Scientist: What surface does this binder cover on its target, the aspartate carbamoyltransferase catalytic chain from Burkholderiaceae? The binder is an antibody Fv, and I number each chain sequentially from its first residue. These are the sequences I have.

Target: MASNMKLFRATQQTLLREAMSQLEMTREEFAARLSVSRRTLDKWLLPSESSDFRALPEMGRAYIQEILTWHSVDSSASNR

Starting VH and VL: VH: EVQLQQSGPGLVKPSQTLSLTCAISGDSITNFDYSWNWIRQSPSRGLEWLGRTEWDWFPYNDYAVSVKSRITINPDTSKNQFSLQLNSVTPEDTAVYYCARSDYYSDSDYTSDALAVWGQGTMVTVSS VL: QAVVTQPASVSGSPGQSITISCTGTSSDVRGLDYVSWYQQHPGKAPKLIIYEVSKRPSGISYRFSGSKSGNTASLTISGLQAEDEANYYCSSGPFKVSFGGGTKVTVL

Predicted complex (target, then binder):
Amino acid sequence: MASNMKLFRATQQTLLREAMSQLEMTREEFAARLSVSRRTLDKWLLPSESSDFRALPEMGRAYIQEILTWHSVDSSASNR
Amino acid sequence: EVQLQQSGPGLVKPSQTLSLTCAISGDSITNFDYSWNWIRQSPSRGLEWLGRTEWDWFPYNDYAVSVKSRITINPDTSKNQFSLQLNSVTPEDTAVYYCARSDYYSDSDYTSDALAVWGQGTMVTVSS
Amino acid sequence: QAVVTQPASVSGSPGQSITISCTGTSSDVRGLDYVSWYQQHPGKAPKLIIYEVSKRPSGISYRFSGSKSGNTASLTISGLQAEDEANYYCSSGPFKVSFGGGTKVTVL
């Protein structure tokens, strides 16, 4: 809960890297989970000043945050 | 087998819009594993990538800096095609135009792509 | 976007090996991690022969190999054959594509 609330205000790059870490997914797996190309994920991860930077849509940010929230809930339930 | 079939007029007058269409068979324009590109070739400039369209939640376009003010690439999901429109053409836009599919190849850090499938080419002459 | 340069022409005798260079500007050497090579015979569309510096698509002869050292990528054609006479283009990435000027290979 607290780490997901810190991610609410994180940069898109931080949110994406943390999501992959928490879900234990490679870039290939995470792109597939989101139904985007690996190319789009790579562009989302670029520095904001890059000419190839692609902004993560607000709906995408919300979707990723929801995935992480449910992952946290499921992990807590499983440990019980 | 994926095939790309080009169509469009071969002669365009200066100041008009060049319009070409690339029809895709054997794959879908909405397959997010690929991107769909336009390239041109002339003796003076050689091969020149013009831009691409790809479907990742939304249609996205990337354009070469040299043409970005004049170019539009439009996917048409109902016809499984994508088009090139290049506005305000001059004789310097005379070239063979190709469409091509980028295939994905991943490494640990980035995806690289390469133009693995090409259309047959369309000679477009811009002349008065 | 990265600019790459190639020699205008290279020639060799049947059975020999030749190498074509693709040299980038020094400001972004990561573009050369994504070099592709294309073969084009007259009147035909380009054909992809090497991607990601050194990988061959299915159906491409092992006589074609790619490498990179510093700011230069290289295409080597071993066991040169008459049908290898064509124009060869390198391209740099990632994301946007920048083609070299092309190299005409002549088989003597």
């Amino acid at each position: 809960m607290a780490s997901n609330m810190k991610l609410f205000r994180a940069t898109q790059q931080t949110l994406l890297r943390e999501a992959m870490s928490q879900l234990e997914m490679t870039r290939e797996e995470f792109a597939a989970r989101l139904s985007v190309s690996r190319r789009t994920l790579d562009k989302w991860l670029l520095p904001s000043e890059s000419s190839d930077f692609r902004a993560l849509p607000e709906m995408g940010r919300a979707y990723i945050q929801e995935i992480l929230t449910w992952h946290s809930v499921d992990s807590s339930a499983s440990n019980r | 087998e994926v095939q790309l079939q080009q169509s469009g007029p071969g002669l365009v007058k200066p100041s008009q819009t060049l319009s070409l269409t690339c029809a895709i068979s054997g794959d879908s324009i909405t397959n997010f594993d690929y991107s769909w590109n336009w390239i041109r070739q002339s003796p003076s400039r050689g091969l020149e990538w013009l831009g691409r369209t790809e479907w990742d939640w939304f249609p996205y376009n990337d354009y070469a800096v040299s043409v970005k003010s004049r170019i539009t690439i439009n996917p048409d999901t109902s016809k499984n095609q994508f088009s090139l429109q290049l506005n305000s053409v001059t004789p310097e836009d005379t070239a063979v135009y190709y469409c091509a599919r980028s295939d994905y190849y991943s490494d640990s850090d980035y995806t690289s792509d390469a133009l693995a499938v090409w259309g047959q080419g369309t000679m477009v002459t811009v002349s008065s | 976007q990265a600019v790459v340069t190639q020699p205008a022409s290279v020639s060799g005798s049947p059975g020999q090996s030749i190498t074509i260079s693709c040299t980038g500007t020094s400001s972004d050497v990561r573009g050369l991690d994504y070099v592709s090579w294309y073969q084009q015979h007259p009147g035909k569309a380009p054909k992809l022969i090497i991607y990601e510096v050194s990988k061959r698509p299915s159906g491409i002869s092992y006589r074609f190999s790619g490498s990179k050292s510093g700011n230069t990528a290289s295409l080597t054609i071993s066991g040169l054959q008459a049908e290898d006479e064509a124009n060869y283009y390198c391209s740099s990435g990632p994301f946007k594509v920048s083609f070299g000027g092309g190299t005409k290979v002549t088989v003597l």

Colleague: It covers a mostly helical surface rich in positive charge: R27, R38, R39, K43 and R54, with D42 and D52 as acidic spots among them. Beside these lies a greasy patch made by L34, V36, W44, M59, G60 and Y63. Everything we say here about structure or binding is computed, and none of it has been measured.

In the starting model, VH W57 in CDR-H2 fills the greasy patch and hydrogen-bonds to the backbone of target L34. VH D56 bonds to target S37 and T40. VH E54, D62 and D113 form salt bridges with basic target residues, VH Y104 packs on R38 and R39, and VL F95 and K96 in CDR-L3 reach the D42 to D52 stretch.

Scientist: Take VH S106R, in CDR-H3. Is that variant an improvement over the starting design?

Colleague: No, it's a predicted step backward. S106 hydrogen-bonds to target E28, while R106 has no lasting contact with the target. The VH T111 backbone bond to D42 goes too. The likely problem is a long, positive side chain on a surface already crowded with arginines. The starting design remains the current lead.

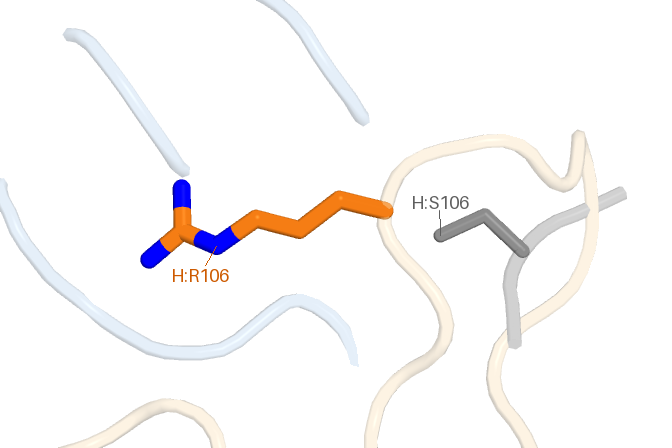
Close-up of VH S106R, with the old side chain in gray and the new one in orange; no target residue is close enough to be drawn. These views use one predicted model apiece and draw its polar contacts as dashes; a bond that most other predictions lack is treated as absent in the text.

Scientist: On the light chain, I'm curious about P94R in CDR-L3. Does predicted binding go down after that replacement?

Colleague: No, it goes up instead, by the model's ranking. P94 has no steady target contact, whereas R94 forms a salt bridge with target D42. That probably outweighs its closeness to R27, which has the same charge, and the loss of two VH contacts with D42, from Y110 and T111. P94R joins the current lead.

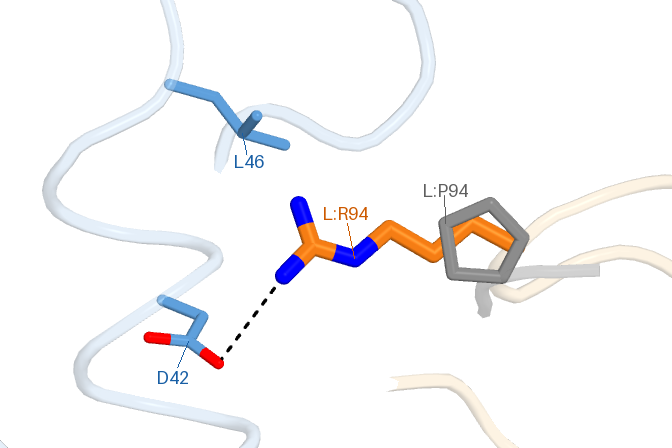
Close-up of VL P94R, with target residues D42 and L46.

Scientist: What happens to affinity for the target when VH S35P is introduced in CDR-H1?

Colleague: Predicted affinity falls. S35 only grazes target R39, and P35 actually packs against it more fully. VL R94 also gains packing on D42, though VH F58 loses its contact with target P57. The contacts don't really account for the drop. The current lead keeps S35.

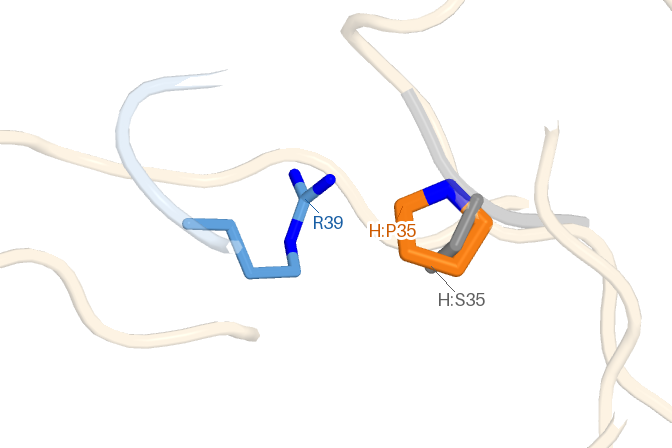
Close-up of VH S35P, with target residue R39.

Scientist: Is VL F95A, in CDR-L3, something I'd regret ordering, binding-wise?

Colleague: Probably; predicted binding gets much worse. F95 lays its ring against target R39, K43 and D52. With A95 the model no longer settles on a reliable way of docking the two proteins. Alanine is presumably too small to replace that aromatic surface. F95 stays in the current lead.

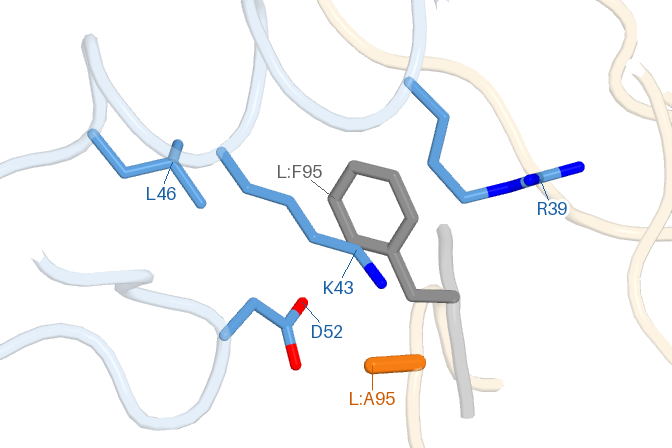
Close-up of VL F95A, with target residues R39, K43, L46 and D52.

Scientist: Back to CDR-H3, with VH T111N. Is this variant worse than the current lead at binding the target?

Colleague: No, it is predicted to be better. The contacts don't say why: T111 hydrogen-bonds to target D42, while N111 merely brushes R38 and D42. Elsewhere, VH E54 loses its salt bridge with R39 and VH S106 its bond to E28, although VL R94 no longer sits close to the like-charged R27. N111 enters the current lead.

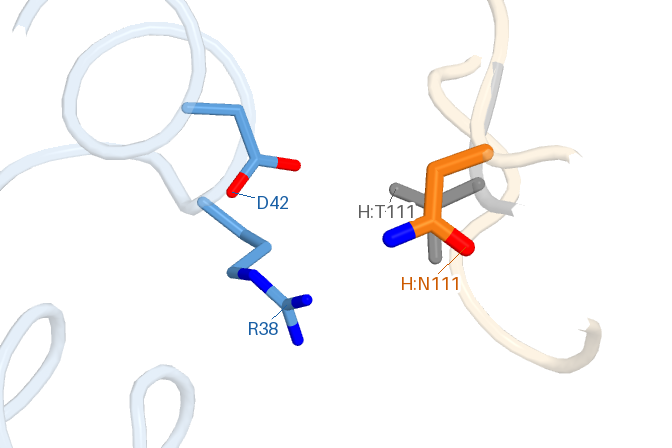
Close-up of VH T111N, with target residues R38 and D42.

Scientist: Next is a pair on VH, W57F in CDR-H2 with S102T in CDR-H3. Is the double variant an improvement?

Colleague: No, it's a large step backward in the predictions. F57 still packs on target L34, V36, W44, G60 and Y63, but it loses contact with target P57 and the hydrogen bond to the L34 backbone. A phenylalanine side chain cannot make that bond, which may be much of the cost. S102 only grazes R39 and T102 has no steady contact, but the two replacements were made together, so their shares can't be separated. The current lead is unchanged.

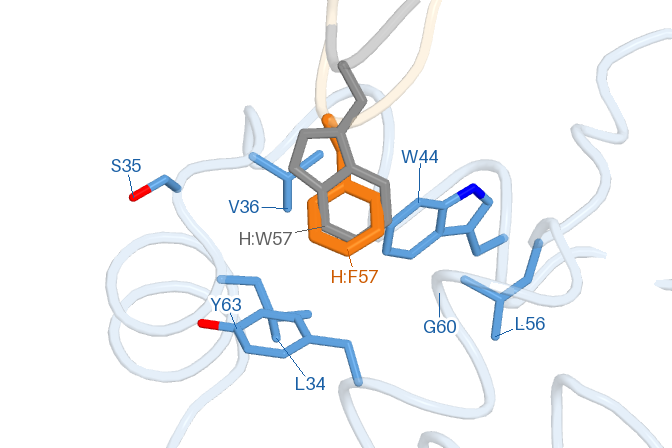
Close-up of VH W57F, with target residues L34, S35, V36, W44, L56, G60 and Y63.

Scientist: What if VL R94P puts the original proline back, now that VH carries N111? Does binding go down?

Colleague: Yes, it goes down sharply, as modelled. The salt bridge between VL R94 and target D42 disappears, and P94 has no steady contact to offer in its place. VH Y104 also stops packing on D42 and VH D113 on R39, though VH E54 gains a salt bridge with R39. Losing the positive charge opposite D42 is the likely reason. R94 stays in the current lead.

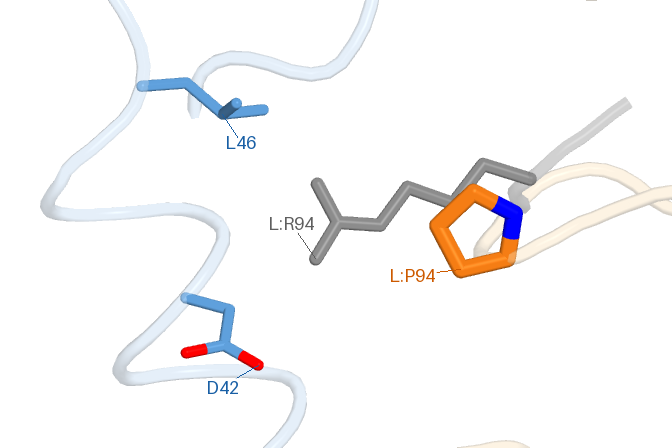
Close-up of VL R94P, with target residues D42 and L46.

Scientist: And affinity when VH D33S goes into CDR-H1?

Colleague: Predicted affinity holds steady. D33 and S33 each make only slight contact with target R39, so the acid's charge seems to contribute little here. With nothing gained, D33 stays in the current lead.

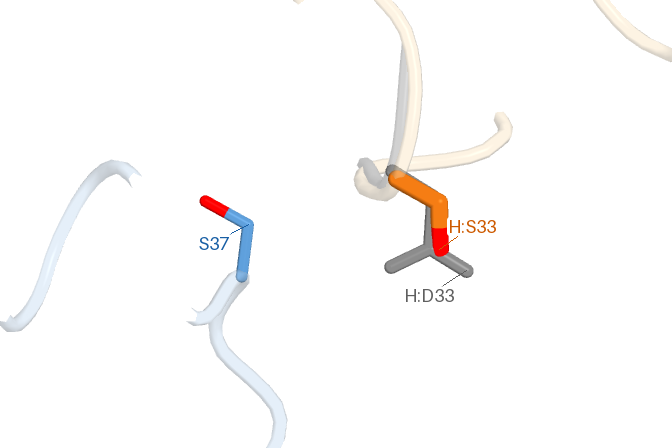
Close-up of VH D33S, with target residue S37.

Scientist: Would I regret ordering VH S35Y, which puts a big aromatic at that CDR-H1 position?

Colleague: Probably; binding is predicted to be far worse. S35 lightly touches target R39, but with Y35 the model finds no dependable arrangement of the complex. Bulk may be the trouble, since tyrosine is much larger than serine. The current lead keeps S35.

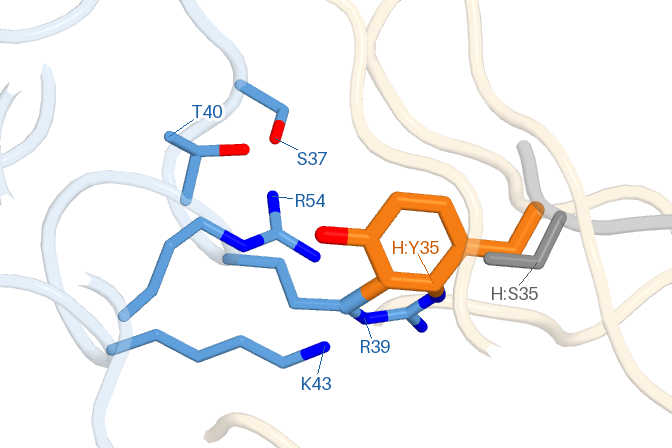
Close-up of VH S35Y, with target residues S37, R39, T40, K43 and R54.

Scientist: VH Y104F in CDR-H3 removes just one hydroxyl. Is that variant worse than the current lead?

Colleague: Yes, it is predicted to be much worse. Y104 packs on target R38, R39 and D42 and hydrogen-bonds to D42. F104 still packs on both arginines but loses D42 entirely, which suggests that the hydroxyl matters. VH W57 also loses target P57 and VH S106 loses R38, while VH E54 gains a salt bridge with R39. Y104 remains in the current lead.

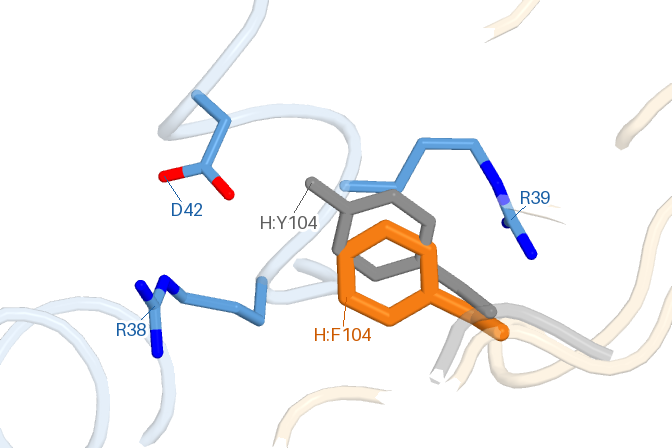
Close-up of VH Y104F, with target residues R38, R39 and D42.

Scientist: Here's another pair, both in CDR-H2: VH D56N with Y60D. Is it an improvement?

Colleague: No, it's predicted to be a large step backward. N56 keeps its bonds to the S37 backbone and to T40, but loses packing on S37 and T40. D60 gives up Y60's packing on target R54 for salt bridges with K43 and R54 and contact with T40. Those look like good trades for a basic surface, yet the whole pose shifts and VH F32 loses V36 and S37. That shift may be the cost, and neither replacement can be blamed alone. The current lead stands.

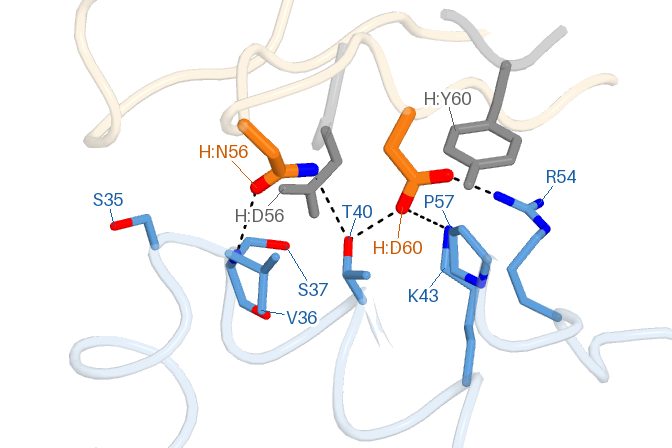
Close-up of VH D56N and Y60D, with target residues S35, V36, S37, T40, K43, R54 and P57.

Scientist: Now one replacement on each chain: VH N111G in CDR-H3 and VL V97P in CDR-L3. Does binding go down?

Colleague: No, it goes up, according to the model. G111 only brushes target D42, and neither V97 nor P97 has a steady target contact. What appears is nearby: the backbones of VH D107 and S108 now hydrogen-bond to R38. A resettled CDR-H3 could explain the gain, but the two replacements aren't separated. Both enter the current lead.

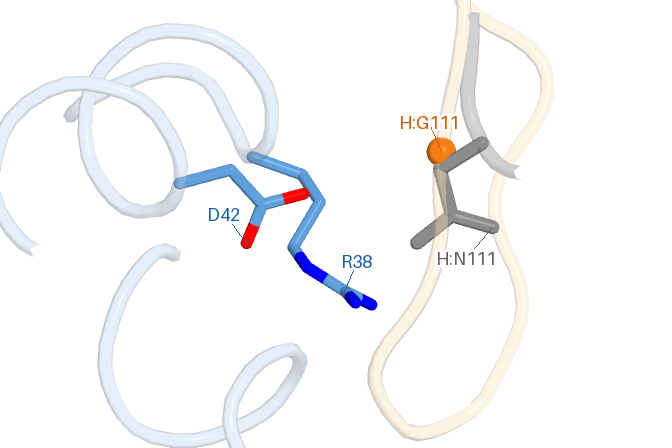
Close-up of VH N111G, with target residues R38 and D42.

Scientist: What happens to affinity with VH D113G, also in CDR-H3?

Colleague: Predicted affinity falls steeply. D113 packs on target R39 and forms a salt bridge with it, and G113 does neither. VH E54 picks up a salt bridge with R39 and VH D62 one with K43, but these don't appear to make up for the missing acid. D113 stays in the current lead.

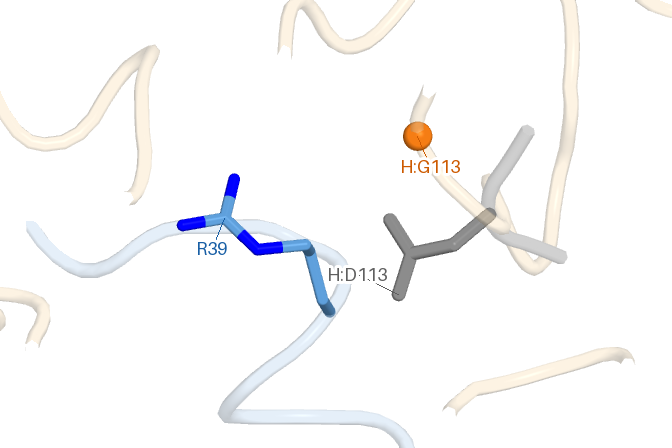
Close-up of VH D113G, with target residue R39.

Scientist: Is VH E54D, in CDR-H2, something I'd regret ordering?

Colleague: Not really; predicted binding is about the same. E54 bridges target K43 and R54, while the shorter D54 keeps only R54. VL K96 gains a hydrogen bond to the S51 backbone, which may help balance the loss. The current lead keeps E54.

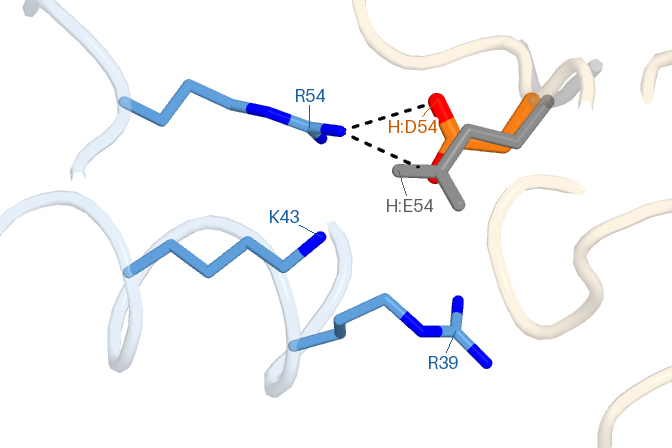
Close-up of VH E54D, with target residues R39, K43 and R54.

Scientist: VH D109V takes an acid out of CDR-H3. Is it worse than the current lead?

Colleague: No, it is roughly equivalent in the predictions. D109's salt bridge with target R27 goes, but the backbone of V109 hydrogen-bonds to R27 and R38, which may compensate. The VH S108 backbone bond to R38 is lost. D109 stays.

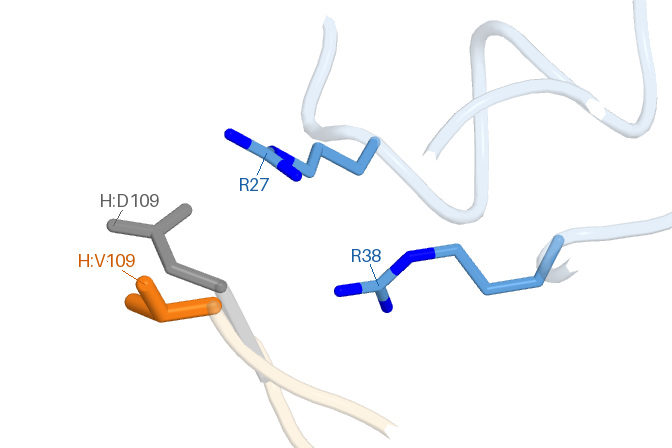
Close-up of VH D109V, with target residues R27 and R38.

Scientist: And VH D109Q, polar but uncharged, at the same position: an improvement?

Colleague: No, it's on par, as far as the model can tell. The salt bridge with R27 again gives way to a backbone hydrogen bond to R27, so a charge at 109 seems dispensable. The current lead is unchanged.

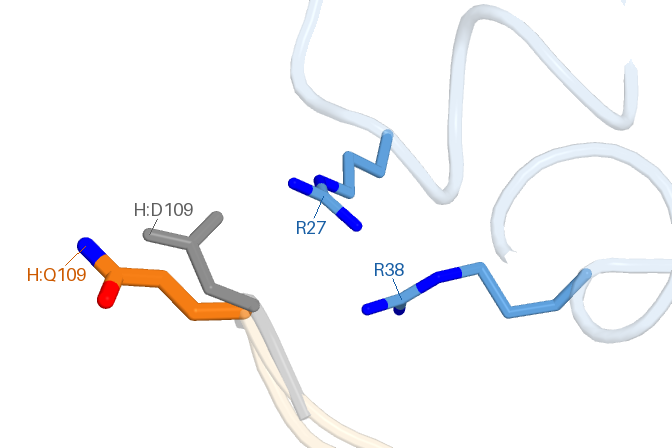
Close-up of VH D109Q, with target residues R27 and R38.

Scientist: So which design comes out on top?

Colleague: The one carrying VH T111G, reached by way of N111, with VL P94R and V97P. It is predicted to bind far better than the starting design, and its modelled interface is confident.

Best design, VH and VL: VH: EVQLQQSGPGLVKPSQTLSLTCAISGDSITNFDYSWNWIRQSPSRGLEWLGRTEWDWFPYNDYAVSVKSRITINPDTSKNQFSLQLNSVTPEDTAVYYCARSDYYSDSDYGSDALAVWGQGTMVTVSS VL: QAVVTQPASVSGSPGQSITISCTGTSSDVRGLDYVSWYQQHPGKAPKLIIYEVSKRPSGISYRFSGSKSGNTASLTISGLQAEDEANYYCSSGRFKPSFGGGTKVTVL

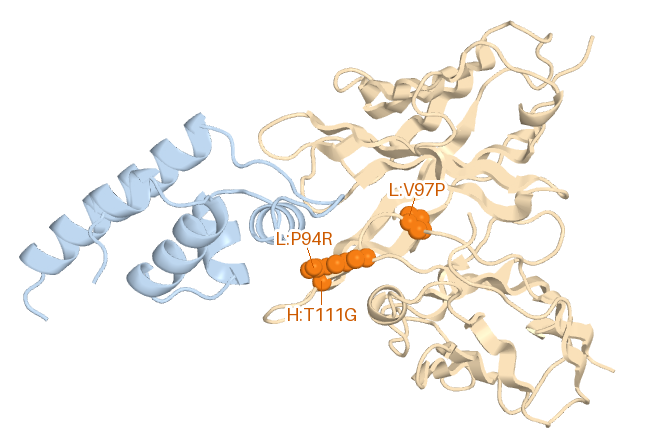
The whole final complex, with the target in pale blue, the binder in pale orange, and the side chains that differ from the start as orange spheres.

Scientist: What does this target want from a binder, then?

Colleague: The predictions favor matching its charges while keeping a few aromatic anchors. At VL 94, a positive side chain suits target D42, and proline ranks lower whether it is the residue replaced or the one put back. VL 95 needs an aromatic against R39, K43 and D52; alanine is too little. VH 104 wants tyrosine, hydroxyl included, and VH 113 wants an acid facing R39.

In CDR-H2, keeping W57 in the greasy patch looks wise, as does keeping D56 and Y60, but those positions were only tested in pairs, so the evidence is softer. At VH 54, either acid serves.

VH 35 should stay a small serine, since proline and tyrosine both rank lower. Avoid arginine at VH 106. VH 33 tolerates serine, and VH 109 tolerates valine or glutamine. At VH 111, asparagine beats threonine; glycine looks better still, but it arrived with VL V97P, so its own share is unknown.